The target, an endonuclease domain-containing protein from Streptomyces: MPDEDPVELLVAWQAGRCAGCGHAFHSDAVVDHCHETGLVRGLLCTQCNNAEGIAPPRHPRWFRYRTMPPALILGLHLQYGKPVRRRLVQLVAEVEGSAIQGG

The starting design, an 81-residue minibinder: SNSLADEIEVKQLINELVDLLQKLPNKPSEEVRKQIRKVLFRLKEIGTPKDIELVKRILKMAVRNGVDEEDVSWFEEILNQ

Here is the predicted structure of the unmutated complex.
């Protein structure tokens, strides 16, 4: 699996859901990254991304996320940037499109 | 069975490890350190090399998130034995 699309691996690992709150992504999925390394940590909704950014170091939810983020669990060394963000947009649109078509 | 049961136990141990690490910055306690060491010894006993590498990465991240560097150095030493 290491030779597969790393953004797709993250979306699949997270089951199309925010790593913070667990709700399914809509158009609000964002790529979160470690400020110090530039490496992707996981995928969050906008609300959780903002909450993580202001949470104190010992916040129980955000300590767990920061210490064991999805990218670390999967062994991914994925540099944050435009290609990753664009790929996420594509993948979330595919998930939303499938749910709308389900019929 | 042994391999599947070990995978489940490893996952549970890693979750417990993170919960215990979270407690150290708030309430440093030798009891918590002892519990962490027990978890790490068990992980070393049943974990794969990939599991152990993940645990080492988690420990490094714990330092960034407020766990004392000296404690983590000691925990890492258990995994390197």
């Amino acid at each position: 699996m290491p030779d597969e699309d790393p953004v797709e691996l993250l979306v699949a690992w997270q089951a199309g859901r925010c790593a913070g709150c667990g709700h399914a992504f809509h158009s609000d999925a964002v790529v979160d990254h470690c400020h110090e390394t530039g490496l992707v940590r996981g995928l969050l909704c906008t609300q959780c991304n903002n909450a993580e950014g202001i949470a104190p170091p010992r916040h129980p939810r955000w300590f767990r996320y920061r210490t064991m983020p999805p990218a670390l669990i999967l062994g991914l060394h994925l540099q944050y940037g435009k290609p990753v963000r664009r790929r996420l947009v594509q993948l979330v649109a595919e998930v939303e499109g499938s749910a709308i078509q389900g019929g | 069975s042994n391999s599947l049961a070990d995978e489940i136990e490893v996952k549970q141990l890693i979750n417990e490890l993170v919960d215990l690490l979270q407690k150290l910055p708030n309430k440093p306690s030798e009891e918590v350190r002892k519990q962490i060491r027990k978890v790490l010894f068990r992980l070393k006993e049943i974990g794969t090399p990939k599991d152990i590498e993940l645990v080492k990465r988690i420990l490094k991240m714990a330092v960034r998130n407020g766990v004392d560097e000296e404690d983590v150095s000691w925990f890492e030493e258990i995994l390197n034995q």

All structures and binding outcomes here were computed predictions, and none was measured in an experiment.

The site centered on the target's hydrophobic F63, M68 and L72, with polar T67 and charged E36, R58 and R64 nearby. The binder's first helix lay against target R58, F63, R64 and M68, while its third helix reached target E36, F63, T67, M68 and L72. Both chains had an arginine at position 64, so the two need keeping apart. Substitutions were always in the binder, and each variant was made from the best design so far, called the parent.

The first variant was M61->F/R64->K, in the third helix. Binder M61 had rested on target T67, and binder R64 had formed a salt bridge with target E36. Next to the parent, this variant was predicted to bind far worse. It had no reliable bound structure. A rigid ring may have fitted poorly where flexible methionine lay, or lysine may have paired less well with the glutamate, but the effects could not be separated.

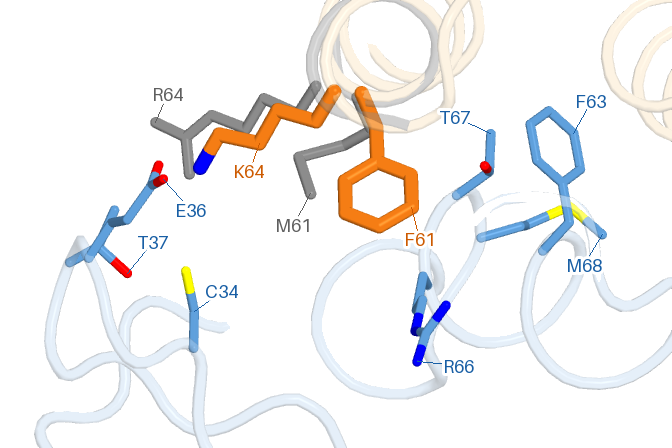
M61->F/R64->K overlaid on the parent's pose near target E36 and T67, with old side chains in gray, new ones in orange and target residues in blue. Dashes in these pictures mark polar contacts in a single prediction; the text goes by what most predictions agree on, which may be fewer bonds.

Consider D19->Y/L54->K. In the binder's first helix, D19 had made a salt bridge with target R64, and in its third, L54 had touched target L72. The pair badly hurt predicted binding. The binder could not be placed with confidence, plausibly because it had lost a charge pair, gained a charge beside a hydrophobic patch, or both.

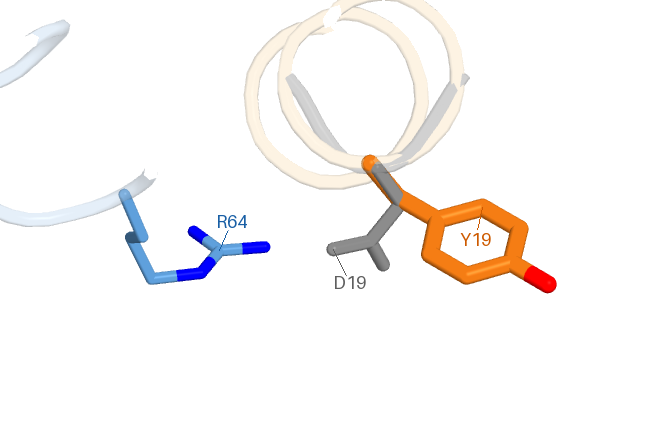
D19->Y overlaid on the parent's pose beside target R64.

R57->Y replaced a third-helix arginine that lay against target L72. Judged against the parent, it conferred greatly diminished binding in the prediction. No dependable pose emerged. Arginine offers a flexible hydrocarbon stem and a charged tip, and a stiff ring may have imitated neither.

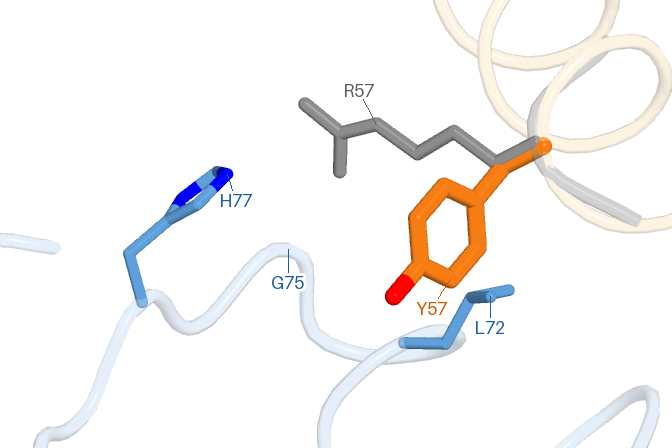
R57->Y on the parent's pose, near target L72, G75 and H77.

A62->P changed a third-helix alanine that only grazed target T67. Introducing it sharply lowered predicted binding and left the binder's position uncertain. Proline lacks the backbone NH that helical hydrogen bonding requires, so it probably distorted the helix.

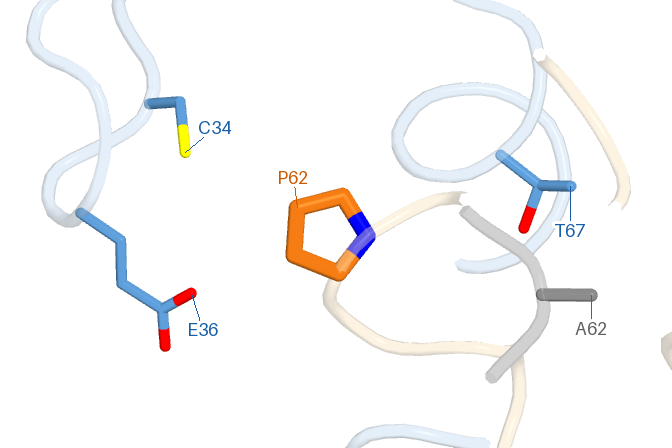
A62->P on the parent's pose, near target E36 and T67.

R57->K/A62->I altered the same two binder residues, one lying on target L72 and the other just reaching target T67. Here the substitutions lowered modelled binding steeply, with no convincing complex. Keeping a positive charge at binder position 57 was not sufficient in this pair, although the bulkier isoleucine could have caused the loss by itself.

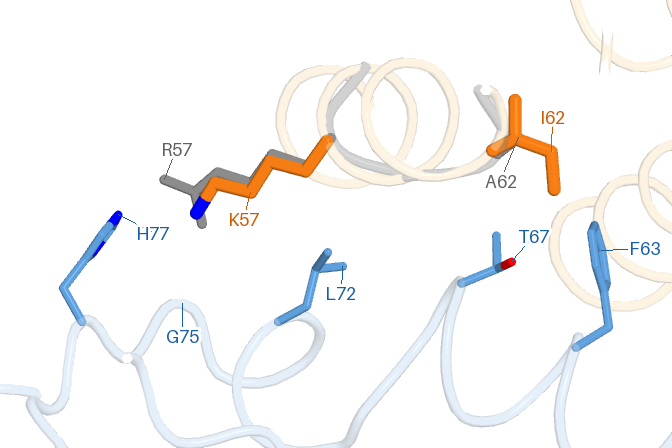
R57->K/A62->I on the parent's pose, near target T67, L72 and H77.

R57->I put a branched hydrocarbon in place of the arginine beside target L72. Its predicted affinity trailed the parent's by a wide margin, and its placement was unreliable. Together with the tyrosine and lysine variants, this suggested that the position depended on arginine's reach and its guanidinium tip.

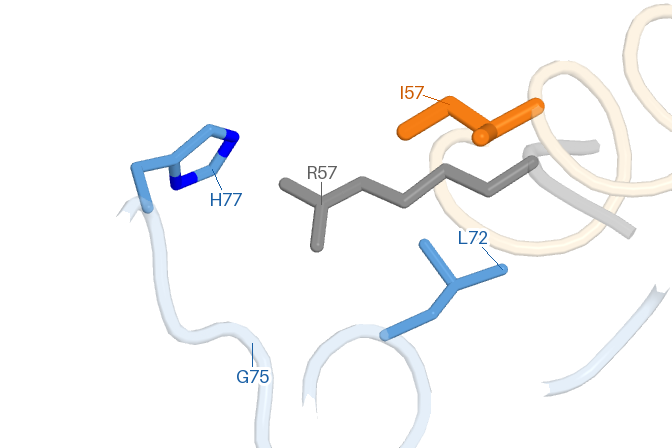
R57->I beside target L72, G75 and H77.

N26->Q lengthened a first-helix amide that had touched and hydrogen-bonded to target R58. Next to the parent, the variant was predicted to bind about equally well, and it was not kept. The glutamine made only glancing contact with target R58, so the original hydrogen bond was probably worth little, as is common where water can compete.

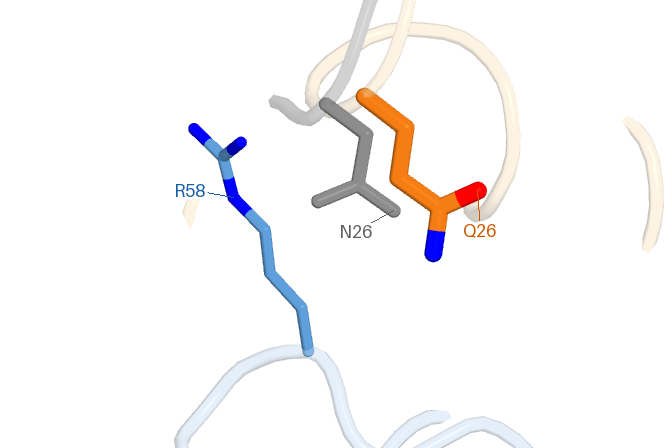
N26->Q beside target R58.

Now take Q22->Y, also in the first helix. The glutamine had hydrogen-bonded to the backbone of target R58 and leaned on target F63. The substitution helped predicted binding, and this variant became the parent. The tyrosine lay against target P60 and F63, while binder V18 lost its contact with that phenylalanine. Aromatic rings pack well against both proline and phenylalanine, which likely explained the gain.

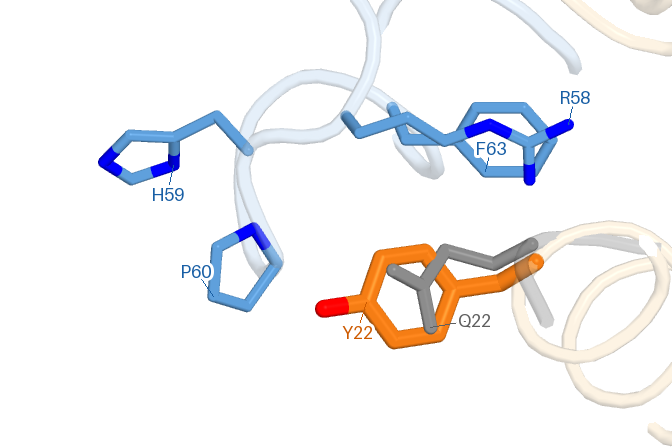
Q22->Y among target R58, H59, P60 and F63.

N65->Q extended a third-helix asparagine that had nestled against target F63 and R66, hydrogen-bonding to the R66 backbone and to target T67. Judged against the new parent, it conferred much weaker predicted binding. No trustworthy pose was found. The extra methylene may have carried the amide past its partners.

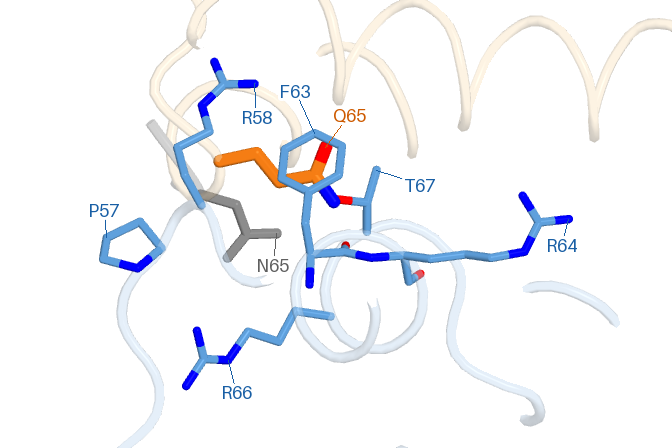
N65->Q on the parent's pose, near target F63, R66 and T67.

L54->I exchanged the leucine on target L72 for its isomer. Introducing it raised predicted binding, and it joined Y22 in the parent. The isoleucine contacted target I73 and G75, and binder R57 gained contact with target H77. Moving the branch nearer the backbone apparently improved the fit while keeping the position hydrophobic.

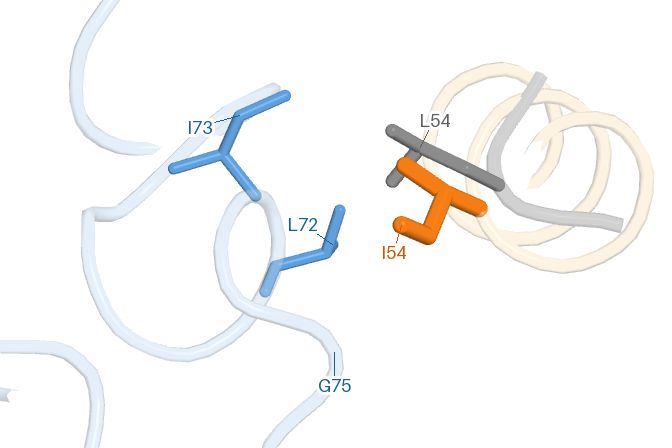
L54->I beside target L72, I73 and G75.

N65->Q was then tried in this parent, where the asparagine still engaged target F63, R66 and T67. Here it lowered computed binding severely. The glutamine merely brushed target F63, T67 and M68. Binder L21 and V67 came away from target F63, and binder R57 from target H77, suggesting that a small local mismatch had unsettled the wider interface.

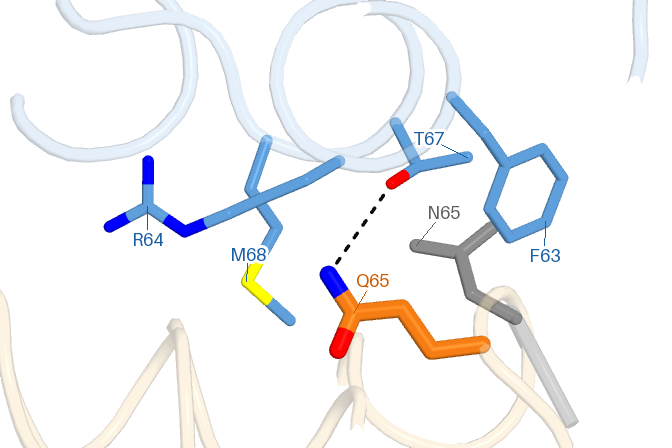
N65->Q near target F63, T67 and M68, with the parent laid onto the variant's pose.

I58->M/R64->H changed two third-helix residues. Binder I58 had sat on target M68 and L72, and binder R64 had formed the salt bridge with target E36. The pair's predicted affinity fell far short of the parent's. Methionine kept the same partners, but histidine hardly reached the glutamate. Being shorter and mostly uncharged, it was probably a poor stand-in for arginine, though either substitution could have caused the loss.

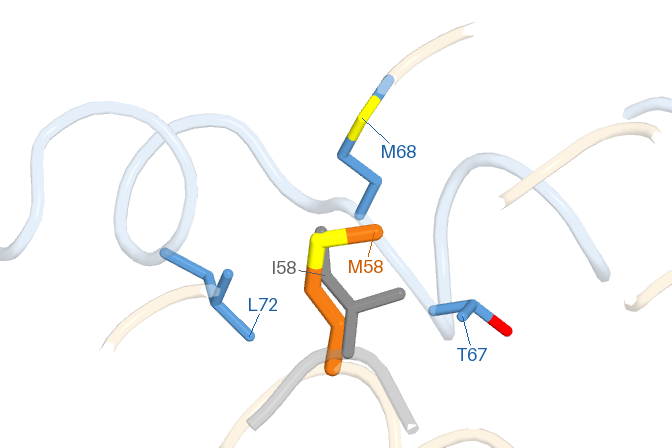
I58->M, from the double substitution, near target T67, M68 and L72.

I58->M alone replaced the isoleucine on target M68 and L72 while leaving binder R64 in place. Next to the parent, it was predicted to bind far worse. The methionine retained target M68 but lost L72. This substitution was therefore damaging without the histidine, perhaps because compact isoleucine filled the space better than a long, flexible chain.

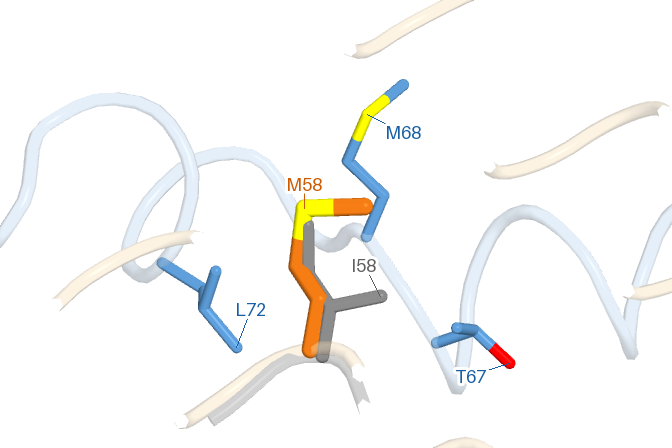
I58->M alone, near target T67, M68 and L72.

Consider next I54->R, at the isoleucine that touched target I73 and G75. It greatly hurt predicted binding. The arginine lay along target I73 and L74, while binder R57, R64 and V67 lost their packing against target H77, E36 and F63, respectively. Accommodating a long, charged side chain on this hydrophobic patch may have shifted the whole helix.

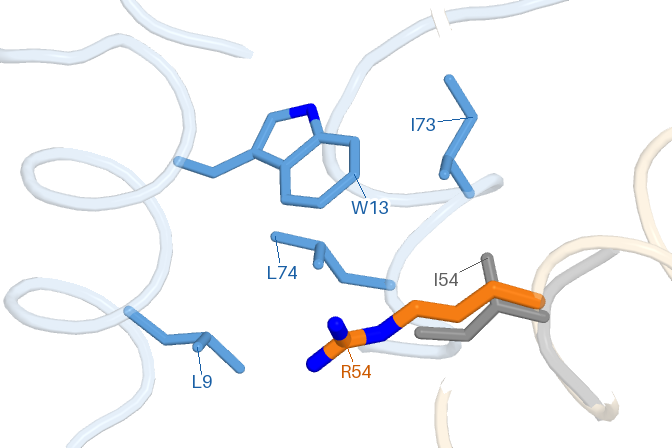
I54->R near target L9, W13, I73 and L74, with the parent laid onto the variant's pose.

I54->W put an aromatic residue at the same contact with target I73 and G75. Judged against the parent, it conferred far poorer predicted binding, and no credible pose resulted. Hydrophobicity alone seemed insufficient here, since the indole ring was probably too large for a space that suited isoleucine.

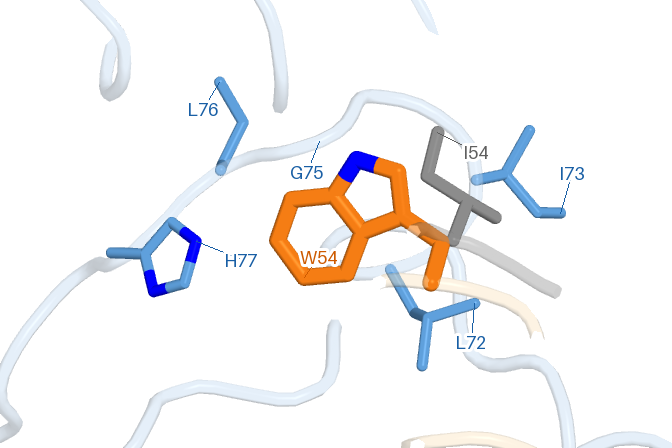
I54->W beside target L72, I73, G75 and H77.

N65->G removed the side chain that touched target F63 and hydrogen-bonded to target R66 and T67. Introducing it lowered predicted binding drastically. The glycine and binder Y22 made backbone hydrogen bonds to target R58, and binder K50 bonded to the backbone of target L74. However, binder R57, R64 and V67 again lost packing contacts. The new bonds likely reflected a displaced binder and did not make up for the asparagine.

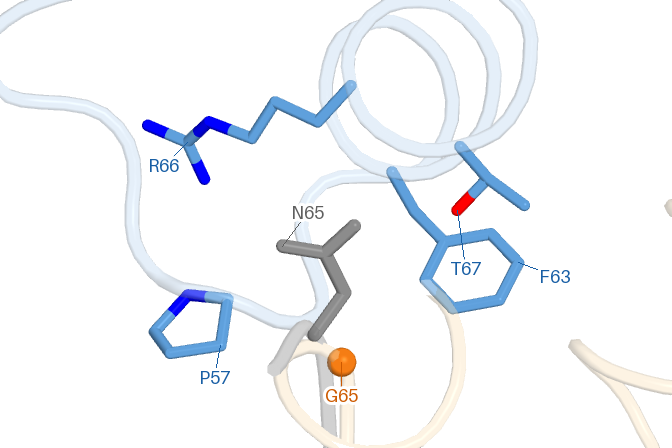
N65->G near target P57, F63, R66 and T67.

Y22->F/K50->I involved both interface helices. In this parent, binder Y22 lay against target R58, P60 and F63 and hydrogen-bonded to the R58 backbone, while binder K50 only skimmed target L74 and G75. Here the pair lowered modelled binding sharply, leaving no reliable structure to inspect. The tyrosine hydroxyl may have mattered, but neither substitution was tested alone.

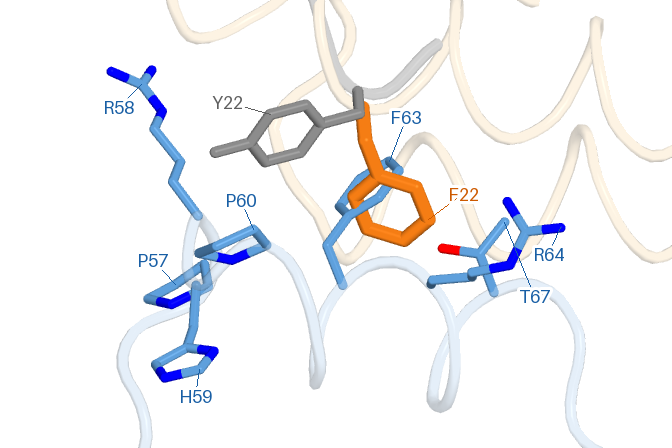
Y22->F on the parent's pose, near target R58, P60 and F63.

N65->R/V67->A replaced the asparagine bonded to target R66 and T67 and shortened a nearby loop valine. Both had touched target F63. The predicted affinity lagged far behind the parent's, and the binding geometry was unresolved. Arginine probably fitted the asparagine's niche no better than glutamine or glycine had, and alanine may have added to the loss.

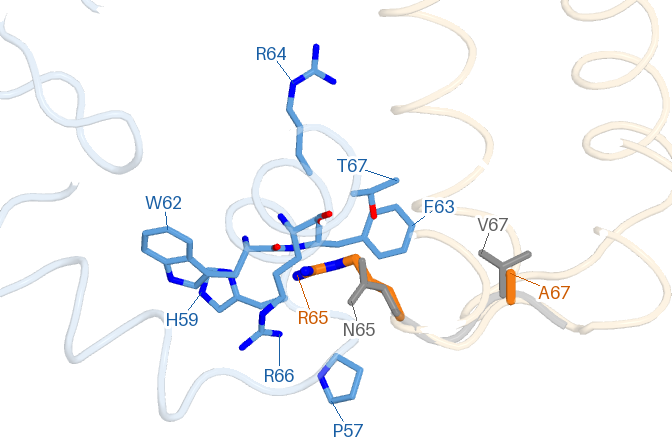
N65->R/V67->A on the parent's pose, near target F63, R66 and T67.

I14->Y/P25->F placed two aromatic residues in the first helix. Binder I14 had made only slight contact with target M68 and I73 in this parent, and binder P25 had rested on target R58, hydrogen-bonding to it through the backbone. Next to the parent, the variant was predicted to bind better, and both substitutions were kept. The tyrosine settled on target M68 and the phenylalanine spread across target P57, R58 and F63, although binder L21 lost contact with that last residue. The larger side chains probably covered more of the target, but neither could be credited alone.

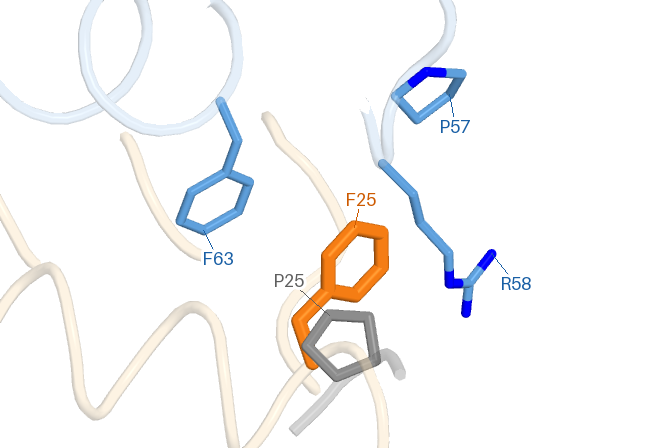
P25->F beside target P57, R58 and F63.

That variant was the best design overall. It carried I14->Y/Q22->Y/P25->F/L54->I, had a confidently modelled interface, and was predicted to bind far better than the starting design.

Its sequence was: SNSLADEIEVKQLYNELVDLLYKLFNKPSEEVRKQIRKVLFRLKEIGTPKDIEIVKRILKMAVRNGVDEEDVSWFEEILNQ

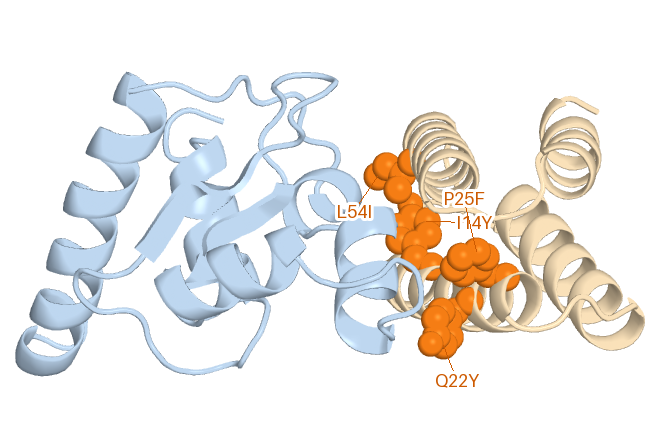
The final complex, with the target in pale blue, the binder in pale orange and the side chains changed from the start as orange spheres.

For this target, the predictions favored aromatic side chains along the binder's first helix. Tyrosine at 22 covered target P60 and F63, and the jointly introduced phenylalanine at 25 and tyrosine at 14 extended the packing to target P57 and M68. Binder N15 and D19 supplied polar partners for target R64, while position 26 tolerated a longer amide.

In the third helix, the predictions favored a close match of size and shape. That meant isoleucines at binder positions 54 and 58 for the target's hydrophobic patch around M68, L72 and I73, arginine at 57 to reach target H77 and hydrogen-bond to it and to the backbone of target L76, and asparagine at 65 for target R66 and T67. Binder M61, R64 and V67 also seemed worth keeping, though, like D19, they were changed only in pairs. The predictions argued against proline within this helix, charged or very large residues at 54, methionine at 58, and every replacement tried for binder R57 or N65.